# Nanobody variants against a Flavobacterium T9SS sorting domain

The target is a T9SS type A sorting domain-containing protein from Flavobacterium sp.

Target sequence: SFTIDTKSNGSEYSLSIYNIDGKFITSKFEKTTDNLLQVNMEQYAEGIYFVVLFDKTNSKYNYLKIIKK

Starting nanobody, numbered sequentially along the chain: EVQLVESGGGLVQPGGSLRLSCAASGVTFSDGISGWFRQAPGKGREFVATHIRSGGSVRTNYADSVKGRFTISRDNAGNSVYLQMNSLRAEDTAVYYCLFDPDPGPTEPISWLYWGQGTQVTVSS

This is the structural model for those sequences.
């Protein structure tokens, strides 16, 4: 699994994860603290994934790259 | 500081073409991941295309809905990434956002991407 540090406290988030071919993978995550999101990627293949992270509280989008080995 | 500025959007009829540009400053485009996402009205942002360069190798990937119609390319000398959009359809109407990660290396399992303000593409008869 991967831990995303949003660097903001108390915001409500949604996310979408895509593989390198652009296929939707999952939107599931667990908020473990105010600023940490945990995403279980154990069942998915090795490779590069893109995360579209939406901060619902501030209406702000961010993008991340996840490298799974 | 890194800034990405998209341009080239506009109003076009179905079947038409547009070329989007994304100019970067404060970063060098020698290797890395470049790409485009889009957001249609009332929907979330979705993947469109990526361009990955690492060690002289190039890989491009496209969402199924745009394959064969859209082409991503990159001008390392001009610090720009492009999206050529042909055979446009009404469902391509969206704000298009470019993104960039100059670090192609696998040493960090998670990294934040740079992205721009977006450019509007409207496909309407």
């Amino acid at each position: 699994s991967f831990t995303i540090d949003t660097k903001s406290n108390g915001s409500e988030y949604s996310l979408s994860i895509y593989n390198i071919d652009g296929k939707f993978i999952t939107s599931k995550f667990e908020k473990t603290t105010d600023n940490l999101l945990q995403v279980n990627m154990e069942q998915y293949a090795e490779g590069i994934y893109f995360v579209v992270l939406f901060d619902k509280t501030n209406s702000k989008y961010n993008y991340l790259k996840i490298i799974k080995k | 500081e890194v800034q990405l500025v998209e341009s080239g959007g506009g109003l076009v009829q179905p079947g038409g073409s547009l070329r989007l540009s994304c100019a970067a400053s404060g970063v060098t485009f020698s290797d890395g991941i470049s790409g485009w996402f889009r957001q249609a009205p009332g929907k979330g942002r979705e993947f469109v295309a990526t361009h990955i360069r690492s060690g002289g190798s190039v890989r491009t990937n496209y969402a199924d809905s745009v394959k064969g119609r859209f082409t991503i390319s990159r001008d390392n000398a001009g610090n720009s990434v492009y999206l050529q959009m042909n055979s446009l359809r009404a469902e391509d109407t969206a704000v298009y956002y470019c993104l960039f990660d100059p670090d192609p290396g696998p040493t960090e399992p998670i990294s934040w991407l740079y992205w721009g303000q977006g450019t509007q593409v409207t496909v309407s008869s």

All complex structures were computed, and every effect on binding was judged from those predictions rather than measured.

## Variant 1

I52P in CDR2, with P109A, S111K and L113V in CDR3, was predicted to bind far more weakly than the starting design. No reliable complex emerged. Originally, I52 lay against target I20, while P109, S111 and L113 formed backbone hydrogen bonds with target I67, K65 and Y63, like paired strands. A lysine next to target K65 may have been repelled, but no replacement was tested alone.

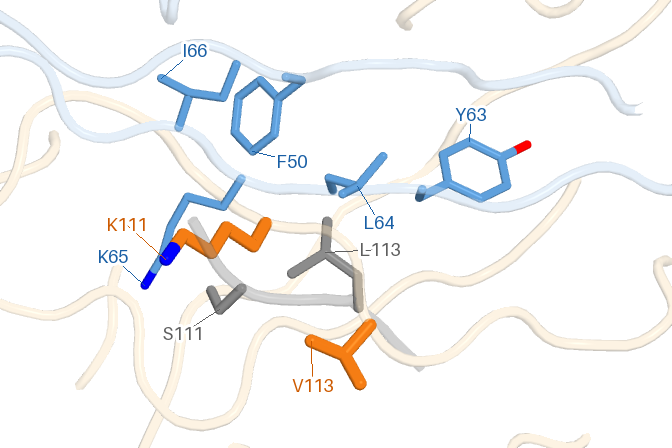
L113V and S111K, overlaid on the earlier pose near target Y63, L64 and K65, with old side chains gray, new ones orange and target residues blue. Dashes in these pictures mark polar contacts in a single prediction; the text follows the consensus of the predictions, so the two can differ.

## Variant 2

Combining I33Y in CDR1, R59I in CDR2, and D101N and S111I in CDR3 gave a large predicted loss. The variant could not be placed with confidence. I33 had rested on target I48 and F50, and R59 and D101 had formed salt bridges with target D21 and K65. Neutralizing both charged partners was one plausible cost.

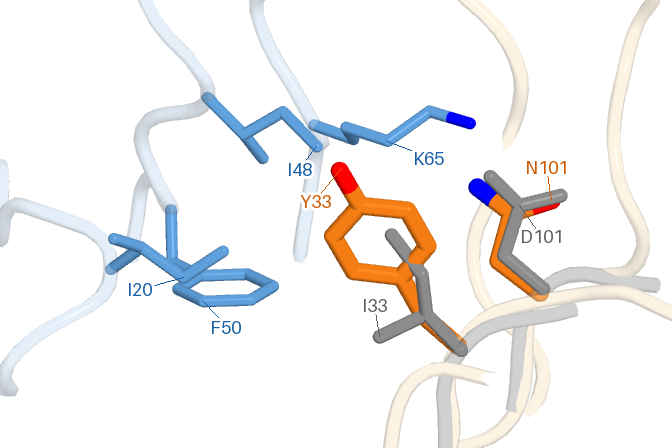
I33Y and D101N, overlaid on the earlier pose beside target I20, I48, F50 and K65.

## Variant 3

The CDR3 replacements D101K, D103S, E108D and L113Y were predicted to diminish binding sharply. D101 and D103 had both engaged target K65, E108 had grazed target I67, and L113 had packed against target Y63 and L64. Reversing the charge at 101 could have turned attraction into repulsion, though no dependable pose was available to check this.

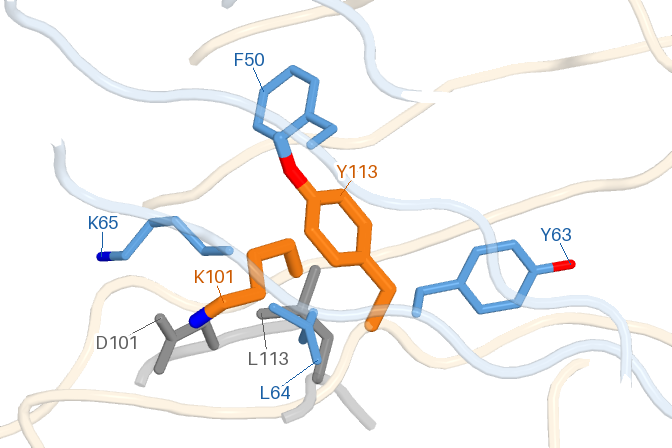
L113Y and D101K with target F50, Y63, L64 and K65.

## Variant 4

With I33Y, T50K in CDR2, and I110Y and W112F in CDR3, the nanobody was expected to be a much weaker binder. Its position on the target was unresolved. Binder T50 had touched target F50, I110 had met target F2, and W112 had spanned target I4, T6, L53, N62 and L64. Putting a charge against an aromatic patch and shrinking the tryptophan may both have hurt.

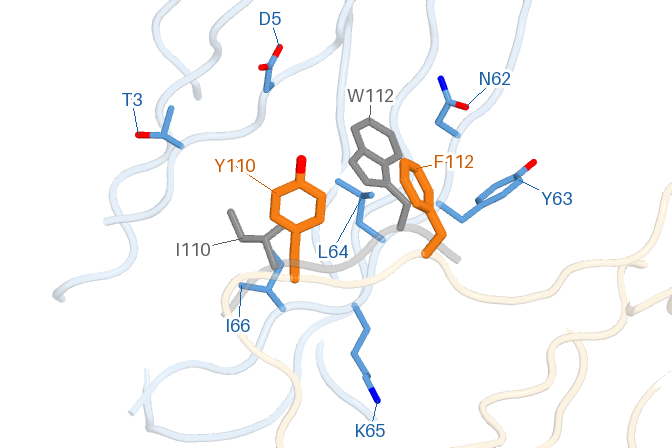
W112F and I110Y near target N62, Y63, L64, K65 and I66.

## Variant 5

P109E alone left predicted binding essentially unchanged. Like proline, glutamate lay against target F2 and kept the backbone hydrogen bond to target I67. That bond apparently did not need the proline ring, and the starting design remained the running best.

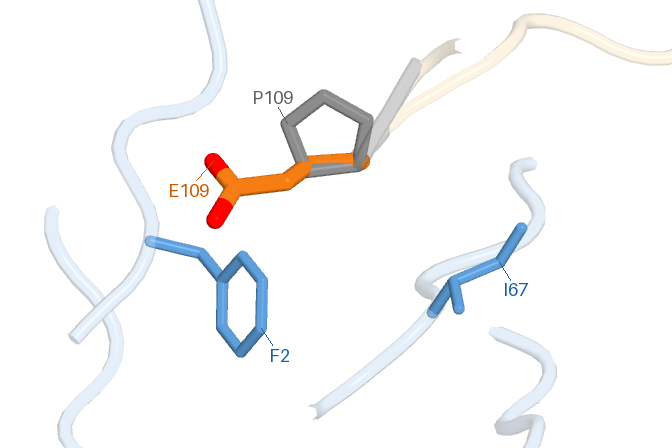
P109E beside target F2 and I67.

## Variant 6

W112A was predicted to bind more weakly. The tryptophan had covered a broad, largely nonpolar patch including target I4, L53 and L64, whereas alanine only brushed target Y63 and L64. Binder F37, I110 and W115 picked up contacts with target F50, L64 and N62, respectively, but these seemingly could not make up for the missing indole ring.

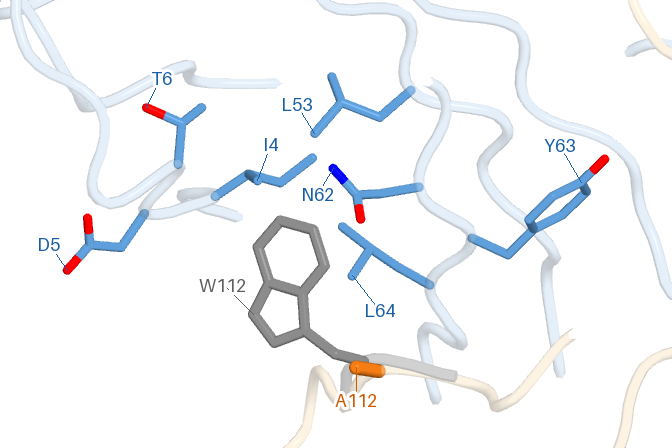
W112A with target I4, T6, L53, N62, Y63 and L64.

## Variant 7

I33K and R59K, together with D103R and G105Y in CDR3, led to a steep predicted loss. No convincing pose was found. I33 had occupied a hydrophobic site, D103 had hydrogen-bonded to target K65 through its backbone, and G105 had skimmed target K65 and I67. Added positive charge near that lysine, or bulk in place of glycine, could have contributed.

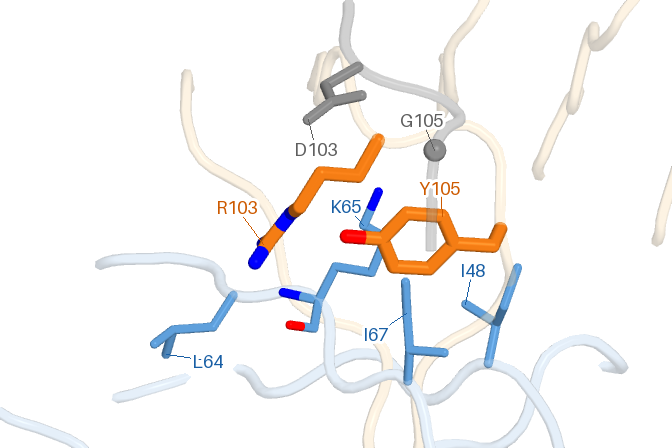
D103R and G105Y, overlaid on the earlier pose near target I48, L64, K65 and I67.

## Variant 8

P106D, in CDR3, was predicted to boost binding. Proline had packed against target I67 and made a backbone hydrogen bond to target K69. Aspartate kept the I67 contact and traded that hydrogen bond for a salt bridge with target K65. Additional negative charge near the lysine probably explained the gain, and this variant became the running best.

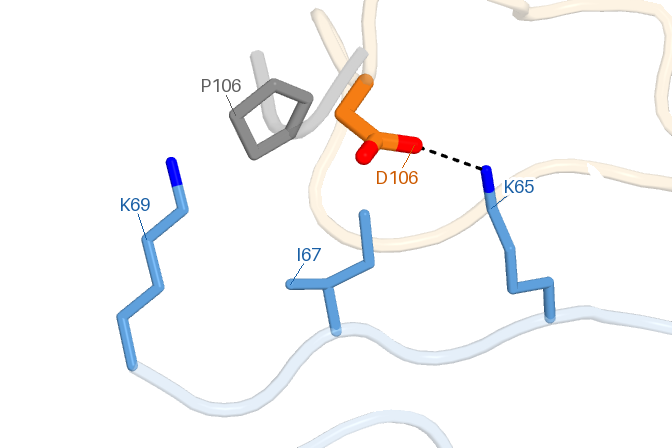
P106D with target K65, I67 and K69.

## Variant 9

I33M, E108T, S111D and W112H together were predicted to bind far more weakly than the running best. The model settled on no reliable complex. E108 had been peripheral, whereas I33 and W112 had supplied hydrophobic packing and S111 had paired with the backbone of target K65. The smaller, more polar histidine may have covered the tryptophan's patch poorly, although its effect was not isolated.

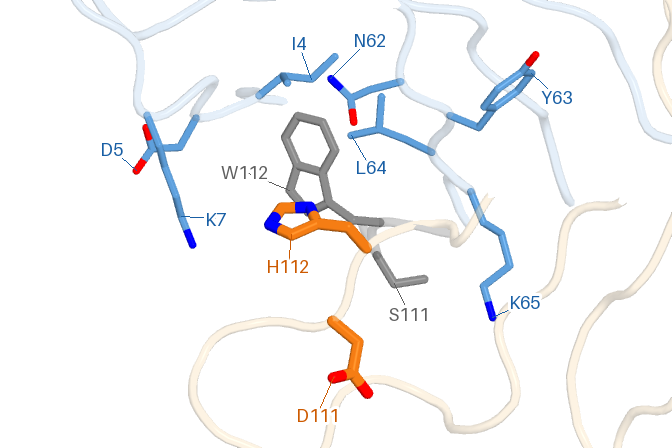
W112H and S111D, overlaid on the earlier pose near target I4, N62, Y63, L64 and K65.

## Variant 10

A large predicted loss followed P109Y, I110F, W112V and L113F. These residues had formed most of the CDR3 stretch running along target Y63 to I67, and the variant had no trustworthy pose. Valine removed much of the bulk at 112, and new aromatic rings at neighboring positions apparently offered no substitute.

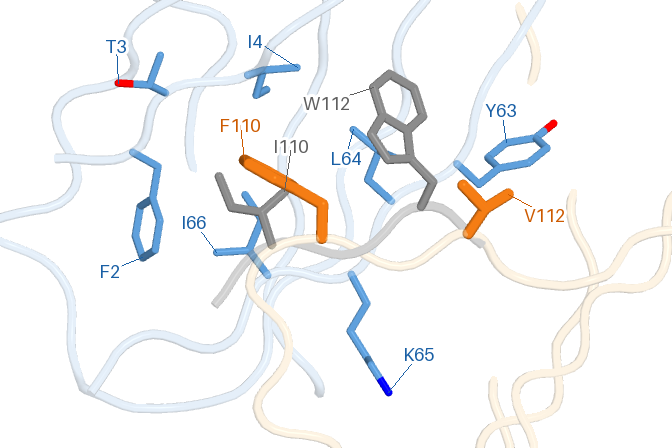
I110F and W112V with target F2, I4, L64, K65 and I66.

## Variant 11

L113I was expected to be a weaker binder. Isoleucine preserved leucine's backbone bond to target Y63 and its packing on target Y63 and L64, and also reached K65. Elsewhere, however, binder D106 lost its salt bridge with target K65, and W112 lost touch with target T6. Branching closer to the backbone may have nudged the loop out of its preferred fit.

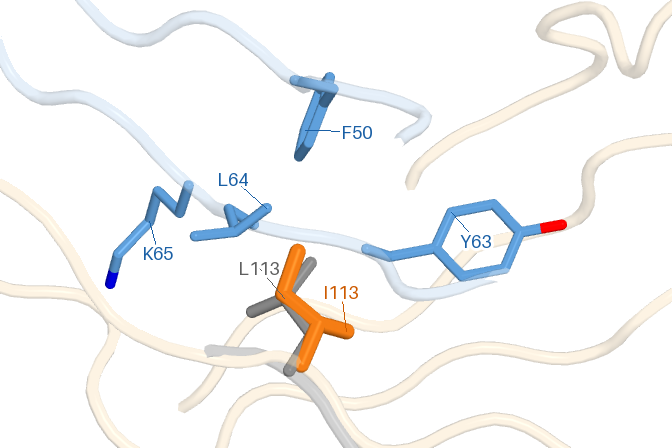
L113I beside target F50, Y63, L64 and K65.

## Variant 12

L113E was predicted to diminish binding severely. Leucine had sat against target Y63 and L64, while glutamate yielded no credible complex. Even with target K65 nearby, this site seemed to call for a nonpolar side chain, probably because burying a carboxylate costs it favorable interactions with water.

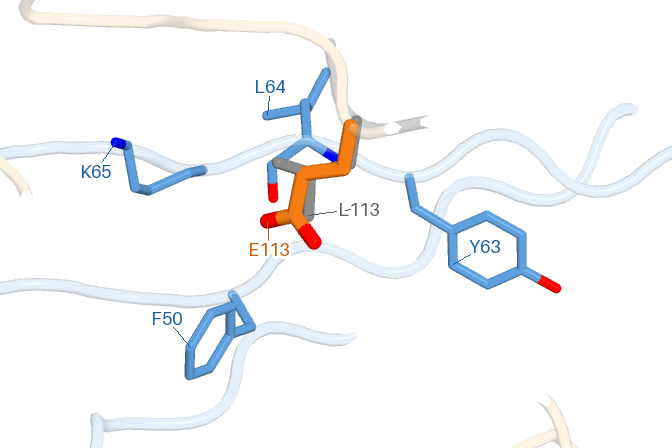
L113E with target F50, Y63, L64 and K65.

## Variant 13

T50I, D103T, I110H and L113V gave a predicted loss. Binder I50 added target I20 to its F50 contact, T103 made a backbone hydrogen bond to target K65, and H110 moved from target F2 to L64 and I66. V113 retained leucine's contacts. Meanwhile, binder F47 left target F50 and the D106 salt bridge disappeared. The latter echoed L113I, so valine's similar branching was a possible, unproven cause.

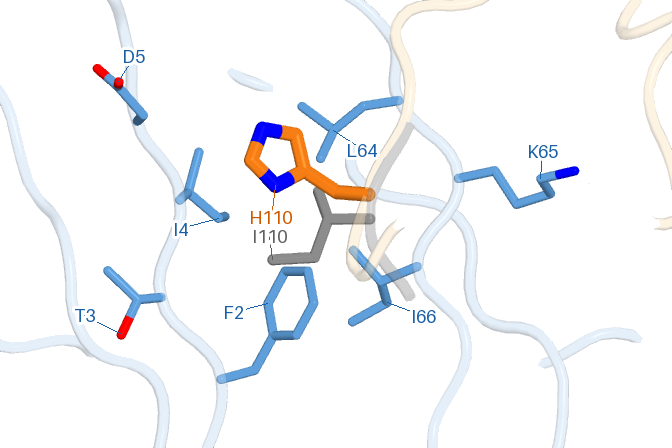
I110H with target F2, I4, L64, K65 and I66.

## Variant 14

L113W was predicted to bind much more weakly. Tryptophan kept leucine's contacts, extended to target F50 and K65, and hydrogen-bonded to the backbone of target L64. Binder R45 also gained packing on target Y63. Yet D101 no longer packed against target K65, D106 lost its salt bridge, and W112 withdrew from target T6. The large ring seemed to gain its contacts at its neighbors' expense.

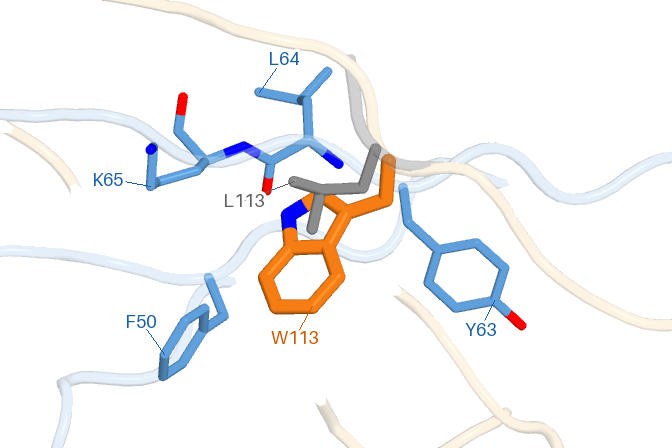
L113W beside target F50, Y63, L64 and K65.

## Variant 15

The variant carrying I33Y, D103Q, I110W and W112L was expected to be a far weaker binder. Its docking was too uncertain to interpret. D103 had only lightly touched target K65, but I33, I110 and W112 had all provided nonpolar packing. A tryptophan at 110, formerly against target F2, did not rescue a design lacking the one at 112, though any of the replacements could have contributed.

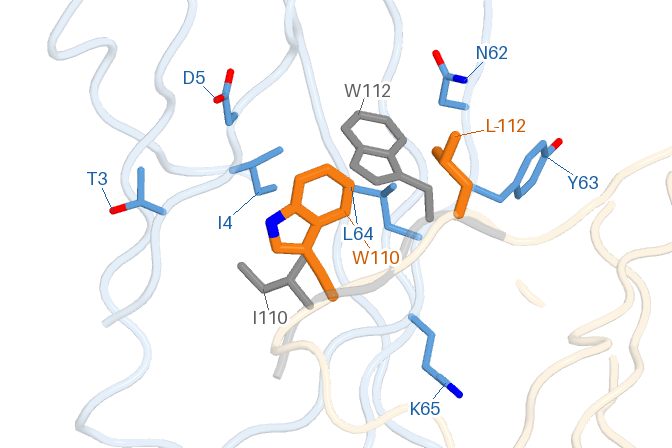
W112L and I110W near target I4, N62, Y63, L64 and K65.

## Variant 16

S111T produced a predicted gain. Threonine maintained serine's backbone hydrogen bond with target K65 and also packed against that residue. Binder L113 reached K65 too, while F47 lost contact with target F50. Threonine favors extended strands, so it may have steadied the pairing while adding just a methyl group. The running best now carried P106D and S111T.

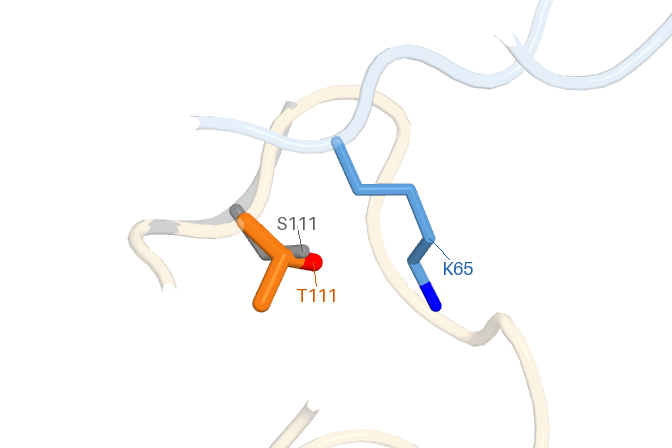
S111T beside target K65.

## Variant 17

S30D in CDR1, with P104K, D106L and P109E in CDR3, was predicted to bind more tightly. Positions 30 and 104 made no lasting target contact before or after. L106 gave up aspartate's salt bridge and only grazed target I48, K65 and I67. However, binder D103 exchanged its backbone hydrogen bond to target K65 for a salt bridge, perhaps taking over that role.

E109 kept the backbone bond to target I67 and added packing on target F2. Binder F47 regained target F50, while T111 stopped packing on target K65. No single replacement could be credited, and P109E alone had earlier been neutral. All four were carried into the running best.

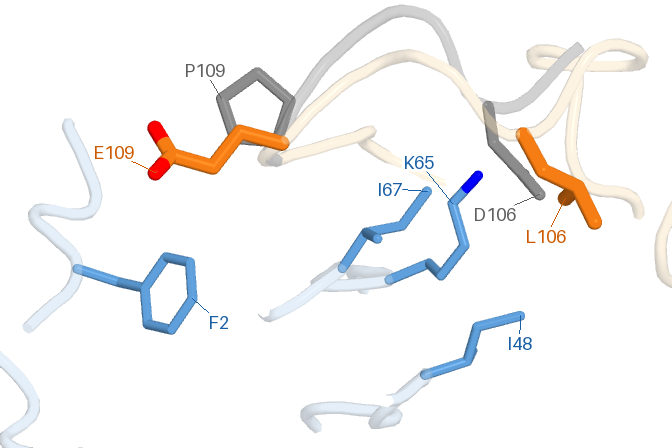
P109E and D106L with target F2, I48, K65 and I67.

## Variant 18

D30R and D31N in CDR1, with G105D and E109P in CDR3, made no appreciable difference to predicted binding. Positions 30, 31 and 105 had no steady target contacts in either design. Proline at 109 retained the backbone bond to target I67 but lost target F2, and binder D101 stopped packing against target K65. These changes appeared to matter little overall, and the running best was kept.

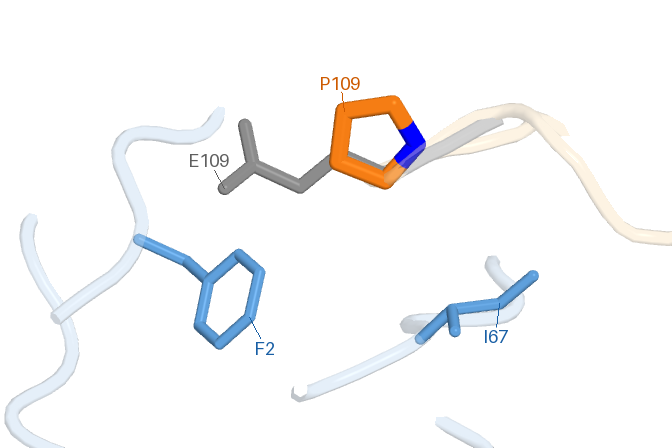
E109P beside target F2 and I67.

## The final design and what the target favors

Variant 17 was the overall best, differing from the start by S30D, P104K, P106L, P109E and S111T. It had a confidently modelled interface and was predicted to bind far more tightly than the starting design.

Final sequence: EVQLVESGGGLVQPGGSLRLSCAASGVTFDDGISGWFRQAPGKGREFVATHIRSGGSVRTNYADSVKGRFTISRDNAGNSVYLQMNSLRAEDTAVYYCLFDPDKGLTEEITWLYWGQGTQVTVSS

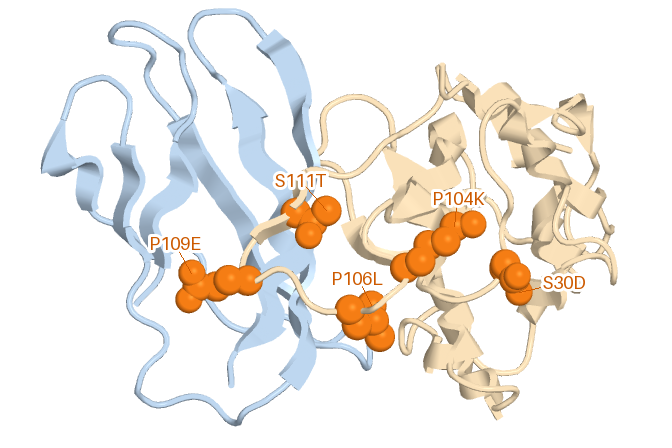
The whole final complex, with the target pale blue, the binder pale orange and side chains that differ from the start as orange spheres.

The predictions favored a CDR3 that paired its backbone with target I67, K65 and Y63 through binder positions 109, 111 and 113. Proline and glutamate both suited 109, and threonine improved on serine at 111. Position 112 favored tryptophan, spread across target I4, T6, L53, N62 and L64. Position 113 favored leucine over its isomer, a charged residue or a bulky ring.

Target K65 appeared to prefer acidic partners, with binder D101 joined by an aspartate at either 106 or 103. Outside CDR3, binder I33, F37 and F47 covered a hydrophobic face including target Y18, I48, F50 and V52. Binder Q39 and R45 hydrogen-bonded to target Y61 and Y63, and R59 paired with target D21. These contacts persisted in the final model, although none was tested alone.

The predictions argued against shrinking W112, altering L113 and, less directly, placing positive charge right beside target K65. They also discouraged changing several central contacts at once, since the combinations that were tolerated mainly involved the edge of the interface.